# Side-chain swaps in a minibinder against a Bacillota helix-turn-helix domain protein

The target is a helix-turn-helix domain protein from Bacillota.

Target sequence: MNDMLGFGKFITGKRKSLGMTLRGMASELGIAPAYLSDIEKGRRYPPDMDKLKQMAEILKLTEDEKHTMFDLAGEGKNTIAPDLPDYIMSSKKVRVALRKAREVATEEDWEEFVKKLDNRGDKD

Starting binder sequence: GLKKILKIFKKLAGIAPEDIVEDIVEYLINYGEYYDIDEVLDVVRDLMEDEDPKVVEEVLRIVIRVLQ

Computed backbone of the complex, before any changes:
């Protein structure tokens, strides 16, 4: 029950920070306002990836905020964040790496890897 | 039941904007036979979040009275 509430509160907070009404946002998403109310109050599972992408655009989320939203959506459905399965499915190398990391990687290893990827992002 | 939902529709006509009344009625139709009154009121408040608080209070009283 409360796993869905994290996603819902995130959506409510961002929507209100933009001065957007529930009915206005529901209209832009093409869903019933009561359905969005249920999502925001944690009475209904977060929506699928297509709706999540629409939400990110409507709420003007930064990349970090979008990743937070995806993580919360996964938590609400008790599964992996919905933006990750397709990437994992697309690459055998990724799957091999994850299987090895599950057995031997430390949190420090992951932190160092993330730093390495960040440096590749042209942060000179 | 549908009789209670129709009664709500009739009582709210002219009190709240027509599109809001329609949203409330649609919600109740899709909710099913049993309901948690606190949950229903929460949804109604959300549907009316930008309405005059006095109108909201009147609508909530009507919904409570009919659905109790």
């Amino acid at each position: 029950m409360n796993d869905m509430l994290g996603f819902g509160k995130f959506i409510t907070g961002k929507r209100k920070s933009l001065g957007m009404t529930l009915r206005g946002m529901a209209s832009e998403l093409g869903i019933a306002p009561a359905y969005l109310s249920d999502i925001e109050k944690g009475r209904r599972y977060p929506p699928d990836m297509d709706k999540l992408k629409q939400m990110a655009e409507i709420l003007k989320l930064t990349e970090d905020e979008k990743h937070t939203m995806f993580d919360l959506a996964g938590e609400g459905k008790n599964t992996i964040a919905p933006d990750l399965p397709d990437y994992i499915m697309s690459s055998k190398k990724v799957r091999v790496a994850l299987r090895k990391a599950r057995e031997v990687a430390t949190e420090e290893d992951w932190e160092e890897f993330v730093k390495k990827l960040d440096n590749r992002g042209d942060k000179d | 039941g549908l009789k209670k939902i129709l009664k709500i529709f009739k009582k709210l006509a002219g009190i709240a904007p027509e599109d809001i009344v329609e949203d409330i009625v649609e919600y109740l139709i899709n909710y099913g036979e049993y309901y948690d009154i606190d949950e229903v009121l929460d949804v109604v408040r959300d549907l009316m979040e930008d309405e005059d608080p006095k109108v909201v209070e009147e609508v909530l009283r009507i919904v409570i009275r009919v659905l109790q």

Every structure and effect described here is a computed prediction, and none comes from measurement.

## Glutamate 39 to valine

Binder Glu39, in helix 3, lies against target Arg43 and forms a salt bridge with it, but also sits near the like charge of target Asp38. Swapping it for valine leaves predicted binding about the same, so the starting design remains the parent sequence.

Valine keeps the contact with target Arg43, while binder Asp46 loses touch with target Leu22. Removing the charge probably gives up an attraction and a repulsion that roughly cancel.

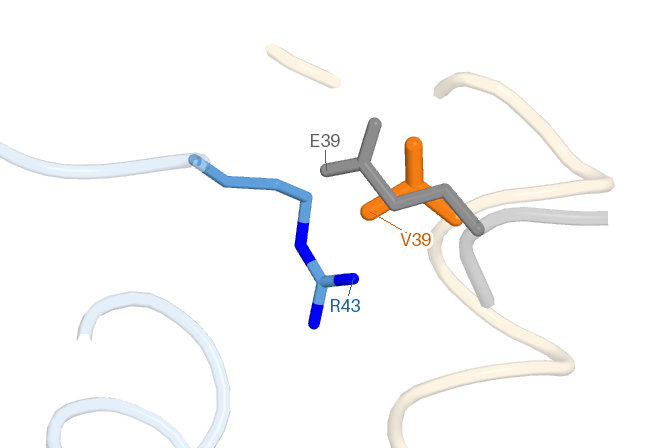
Glutamate 39 to valine beside target Arg43, with the old side chain in gray, the new one in orange and the target in blue. In every panel, a dashed line is a polar contact in that particular model; the text follows the consensus of the predictions, so the two can differ.

## Tyrosine 27 to phenylalanine and aspartate 46 to phenylalanine

Binder Tyr27, in helix 2, rests on target Ala34. Binder Asp46, in helix 3, meets target Leu22, hydrogen-bonds to Ser37 and pairs with Lys41. Phenylalanine at both positions brings a large predicted loss, and the variant is dropped.

No reliable binding arrangement emerges. A bulky ring plausibly fits poorly in the aspartate's polar site, though losing the tyrosine hydroxyl may also matter.

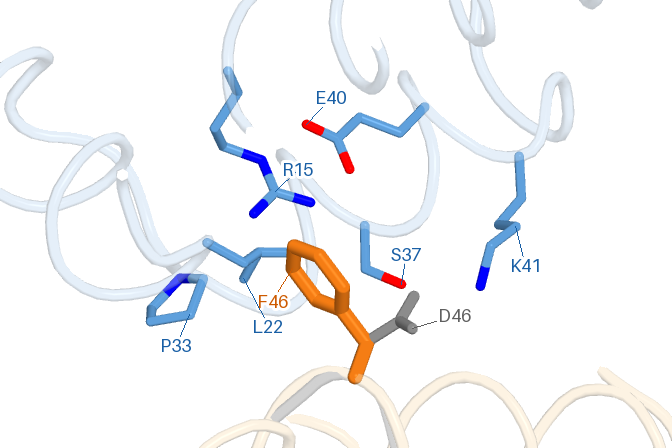
Aspartate 46 to phenylalanine, overlaid on the parent's pose, among target residues including Leu22, Ser37 and Lys41.

## Leucine 47 to isoleucine

In helix 3, binder Leu47 leans on target Pro33. Isoleucine here is predicted to stabilize the complex, and it enters the parent sequence.

The new side chain only grazes target Arg23 and Pro33, while binder Asp50 gains a contact with target Thr21. Moving the branch closer to the backbone may let the neighboring loop settle against the target.

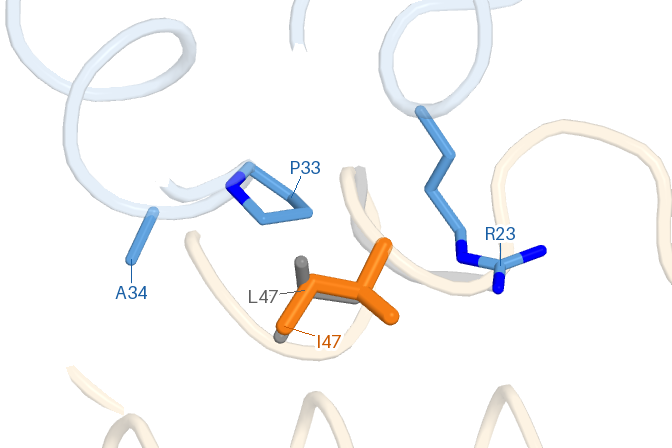
Leucine 47 to isoleucine, with target Arg23, Pro33 and Ala34.

## Isoleucine 20 to valine and aspartate 46 to serine

Binder Ile20, in helix 2, lies against target Arg23, and binder Asp46 engages target Leu22, Ser37 and Lys41. Shortening them to valine and serine makes little predicted difference, and the parent sequence stands.

Val20 brushes the arginine. Ser46 keeps the hydrogen bond to target Ser37 but gives up the other contacts, which suggests that a small polar group can suffice in this setting.

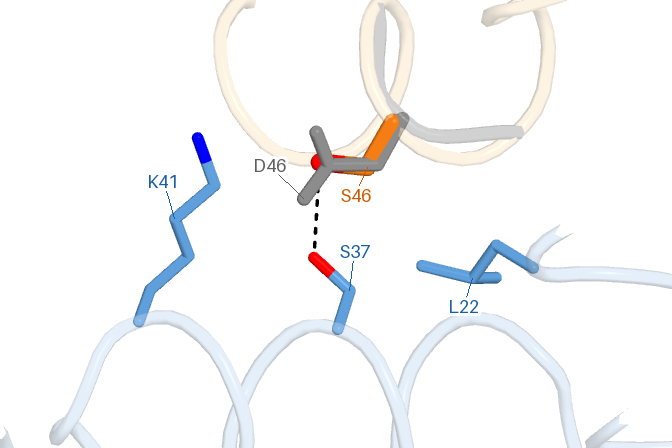
Aspartate 46 to serine, with target Leu22, Ser37 and Lys41.

## Valine 43 to threonine

Binder Val43, in helix 3, covers target Ala34. The similarly shaped threonine is expected neither to help nor to hurt, and is not adopted.

It preserves that contact and adds a hydrogen bond to target Arg43. The bond may only repay the cost of taking a hydroxyl out of water.

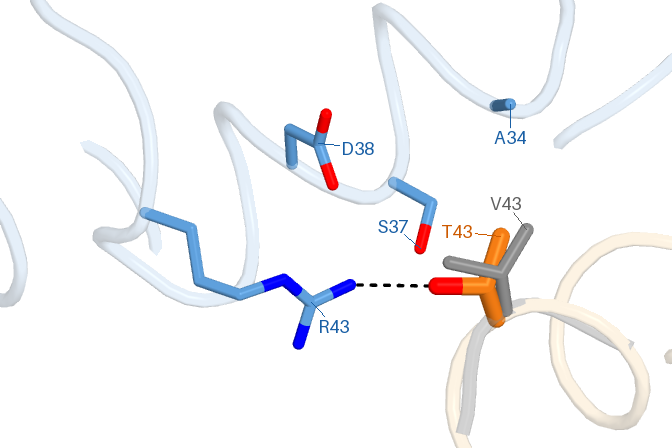
Valine 43 to threonine, with target Ala34, Ser37, Asp38 and Arg43.

## Glutamate 39 to valine in the Ile47 background

In the current parent sequence, binder Glu39 still touches target Arg43 and lies near target Asp38, but has no salt bridge. This time valine gives a predicted gain and is carried forward.

Val39 stays against the arginine. With no salt bridge to sacrifice, relief of the repulsion probably becomes a net benefit, which would explain why the same swap fares differently in the two backgrounds.

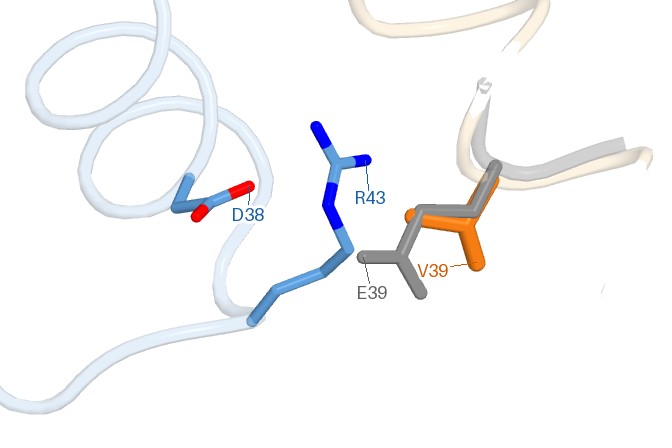
Glutamate 39 to valine, with target Asp38 and Arg43.

## Aspartate 46 to lysine and isoleucine 47 to valine

Binder Asp46 pairs with target Lys41 beside Leu22 and Ser37, while binder Ile47 lightly contacts target Arg23 and Pro33. Reversing the charge of the first and trimming the second is predicted to weaken binding greatly. Neither swap is kept.

The binder can no longer be placed with confidence. Repulsion between the new lysine and target Lys41 is a likely cause, although the valine's share cannot be separated.

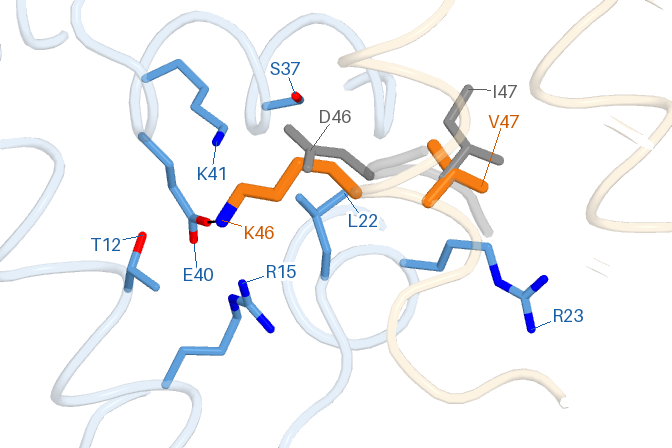
Aspartate 46 to lysine and isoleucine 47 to valine, with target residues including Leu22, Arg23, Ser37 and Lys41.

## Isoleucine 20 to serine, aspartate 23 to asparagine and tyrosine 27 to histidine

Along helix 2, binder Ile20 touches target Arg23, binder Asp23 forms a salt bridge with that arginine and meets target Pro33, and binder Tyr27 rests on target Ala34. Together the swaps are predicted to destabilize the complex severely, and they are discarded.

The modelled arrangement is too uncertain to assign contacts. Losing a charge and nonpolar surface together may undermine this whole face of the helix.

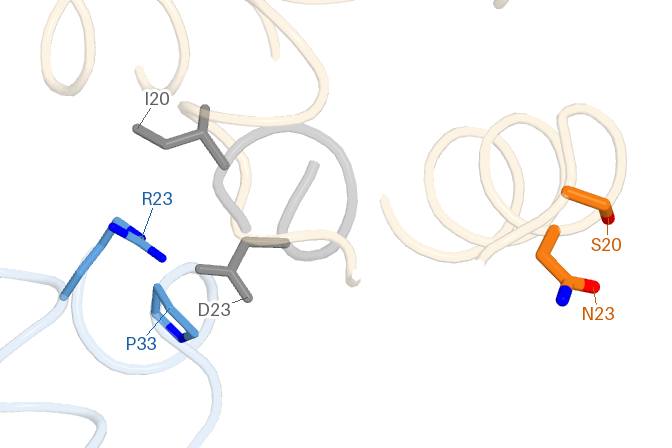
Aspartate 23 to asparagine and isoleucine 20 to serine, overlaid on the parent's pose, with target Arg23 and Pro33.

## Isoleucine 20 to valine, glutamate 33 to glycine and valine 44 to isoleucine

Of these binder residues, only Ile20 steadily touches the target, at Arg23. Binder Glu33 lies in a loop and Val44 in helix 3. The combination is predicted to strengthen binding and becomes the parent sequence.

Val20 just reaches the arginine, and the other new residues make no lasting target contact. The contacts do not explain the gain, and no single swap can claim it.

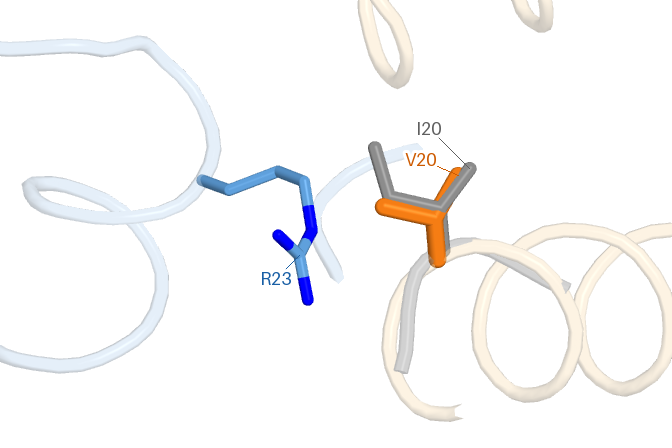
Isoleucine 20 to valine beside target Arg23.

## Aspartate 19 to leucine, valine 20 to arginine and aspartate 23 to glutamate

Binder Asp19 and Asp23 form salt bridges with target Arg23, which binder Val20 skims. Asp23 also touches target Pro33. Replacing all three is expected to hurt badly, so the parent sequence is retained.

Leu19 makes no steady contact, Glu23 keeps only the proline contact, and Arg20 brings a positive charge against target Arg23. Binder Ile47 loses touch with that arginine, while binder Asp50 pairs with it and binder Glu49 settles against target Thr21 and Leu22. These new contacts apparently cannot offset trading attraction for repulsion on helix 2.

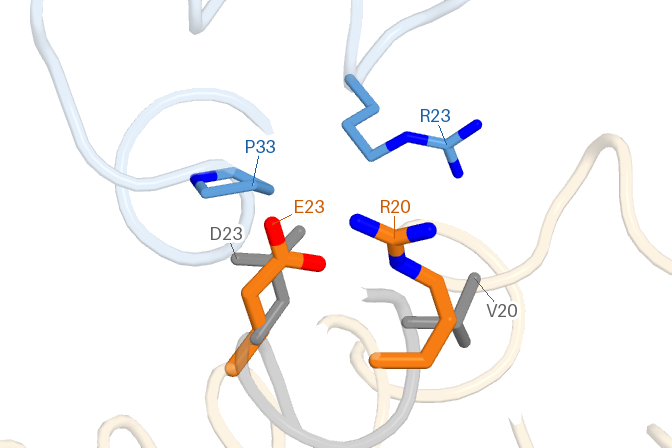
Aspartate 23 to glutamate and valine 20 to arginine, with target Arg23 and Pro33.

## Lysine 54 to glutamate

Binder Lys54, in helix 4, has no persistent contact with the target. Reversing its charge is predicted to be about neutral, and lysine stays. Glutamate makes no steady contact either, so the charge is probably too remote to matter.

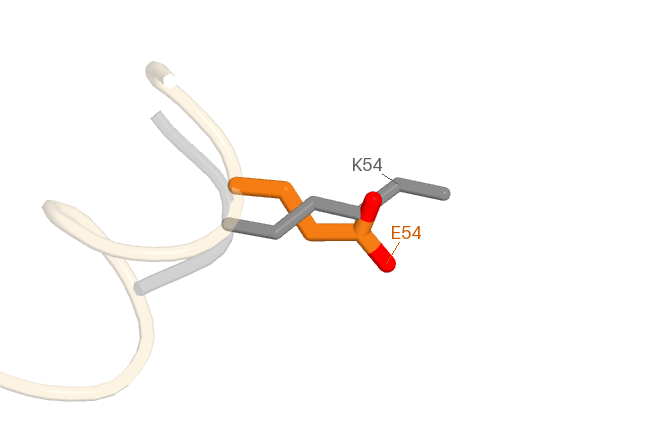
Lysine 54 to glutamate, with no target residue near enough to draw.

## Lysine 3 to arginine

In helix 1, binder Lys3 lacks a regular partner on the target. Predicted binding is essentially unchanged with arginine, which is not retained. The swap conserves the charge and adds no lasting contact.

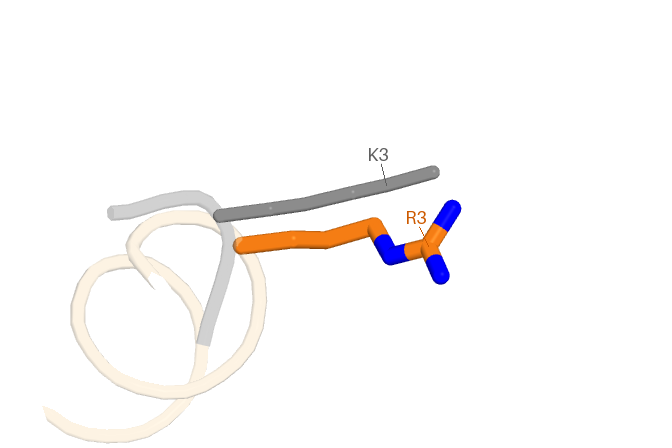
Lysine 3 to arginine, with no target residue in range.

## Glutamate 22 to glutamine and aspartate 46 to serine

Binder Glu22, in helix 2, has no steady target contact, whereas binder Asp46 meets target Leu22, Ser37 and Lys41. Neutralizing both produces a predicted loss, and the variant is set aside.

Gln22 remains unengaged, Ser46 keeps only the hydrogen bond to target Ser37, and binder Glu49 gains contact with target Leu22. Serine is tolerated in the earlier pairing with Val20, so the missing salt bridge is an incomplete explanation. The glutamine or the changed background may contribute.

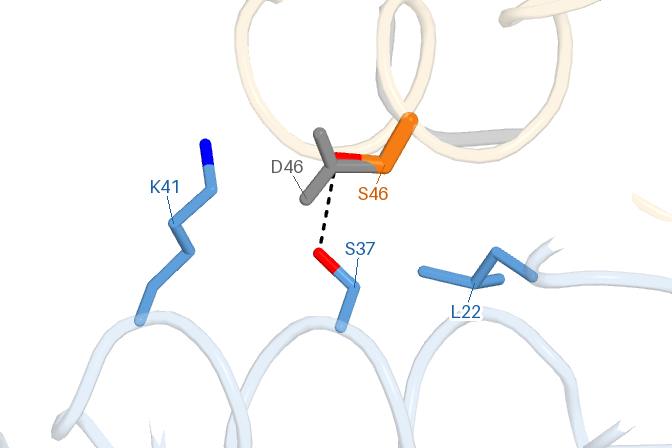
Aspartate 46 to serine near target Leu22, Ser37 and Lys41.

## Aspartate 38 to proline and valine 43 to threonine

The binder's own Asp38, near the start of helix 3, makes no lasting target contact, and binder Val43 sits on target Ala34. This pair of swaps is expected to help, and both join the parent sequence.

Pro38 has no steady partner, while Thr43 touches target Ala34 and hydrogen-bonds to target Arg43. Threonine alone is neutral in an earlier background, so the gain may depend on proline or on the swaps adopted since. Proline often suits a helix's first turn and could steady this one.

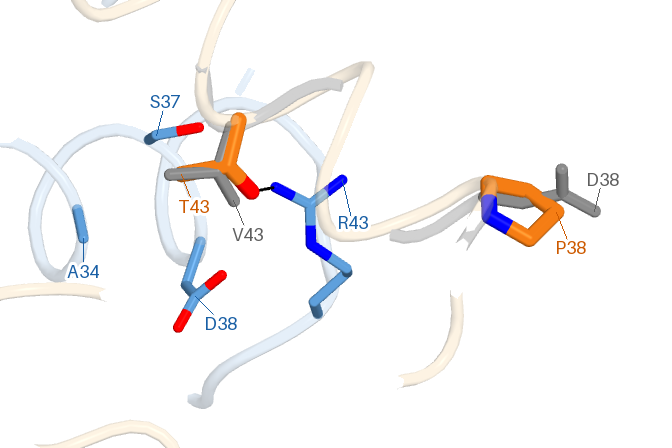
Valine 43 to threonine and aspartate 38 to proline, with target Ala34, Ser37, Asp38 and Arg43.

## Leucine 6 to glutamate

Binder Leu6 belongs to helix 1 and does not steadily touch the target. Glutamate brings no appreciable predicted change and is not carried forward. It too stays out of the interface, which probably accounts for the indifference.

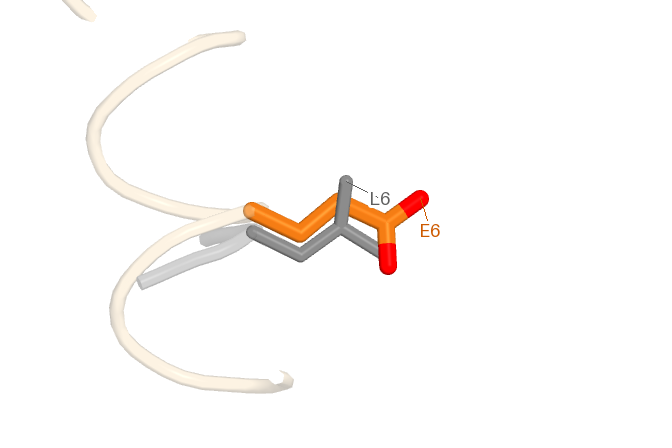
Leucine 6 to glutamate, with no target residue close enough to show.

## Glutamate 49 to histidine

From the loop after helix 3, binder Glu49 forms salt bridges with target Arg15 and Lys16 and hydrogen-bonds to the backbone of target Leu22. Histidine causes a large predicted loss, so glutamate stays.

His49 holds no steady contact with the target. A mostly neutral ring presumably cannot replace a carboxylate that both attracts positive side chains and accepts a backbone hydrogen bond. Because the swap is made alone, the loss can be assigned to this position.

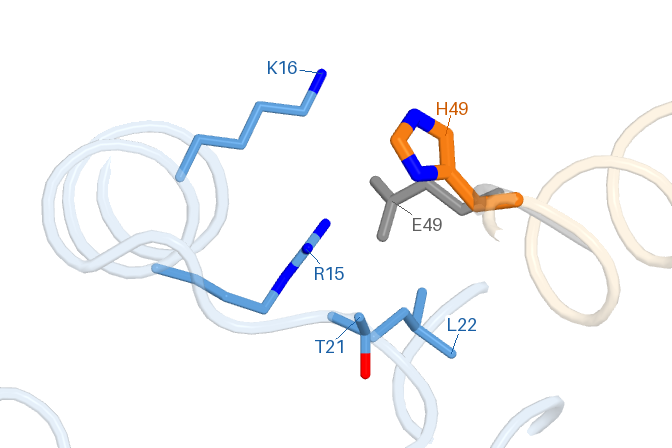
Glutamate 49 to histidine, with target Arg15, Lys16, Thr21 and Leu22.

## Lysine 10 to arginine

Binder Lys10, in helix 1, has no consistent target partner. Arginine leaves the predicted stability of the complex about level, and the parent sequence is unchanged. The new side chain carries the same charge and likewise finds no partner.

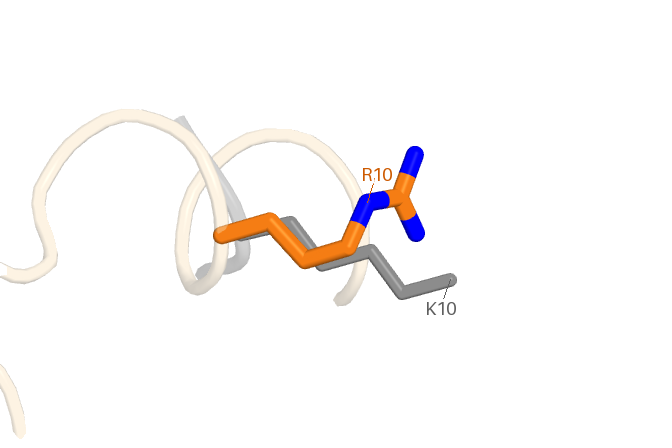
Lysine 10 to arginine, with no target residue nearby to draw.

## The resulting design

Best sequence overall: GLKKILKIFKKLAGIAPEDVVEDIVEYLINYGGYYDIPVVLDTIRDIMEDEDPKVVEEVLRIVIRVLQ

This design carries isoleucine 20 to valine, glutamate 33 to glycine, aspartate 38 to proline, glutamate 39 to valine, valine 43 to threonine, valine 44 to isoleucine and leucine 47 to isoleucine. Together they give a large predicted gain over the start, with a confidently modelled interface.

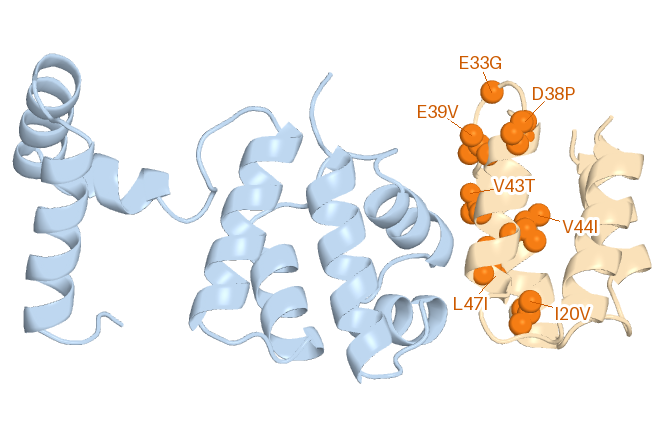
The final complex, with the target in pale blue, the binder in pale orange and side chains that differ from the start as orange spheres.

## What the target wants from a binder

The predictions favor acidic side chains facing the target's basic ones. Binder Glu49, which reaches target Arg15, Lys16 and the Leu22 backbone, has the clearest support. Binder Asp19 and Asp23 pair with target Arg23, and binder Asp46 joins target Ser37 and Lys41, though these positions change only in combined swaps. Binder Asp42 bridges target Lys41 and Arg43 but is never varied.

Around these charges, the predictions favor uncharged contacts: binder Tyr27 on target Ala34, Val39 on target Arg43, and Ile47 on target Arg23. Binder position 43 accepts a compact valine or threonine over target Ala34, with threonine favored in the company of binder Pro38.

The variants predicted to fare worst replace binder Glu49 with histidine, strip acidic partners from target Arg23, or include an aromatic or positive side chain at binder position 46. The swaps tried in helices 1 and 4 offer little, whereas a swap that is neutral at the interface can be worth revisiting once the parent sequence changes.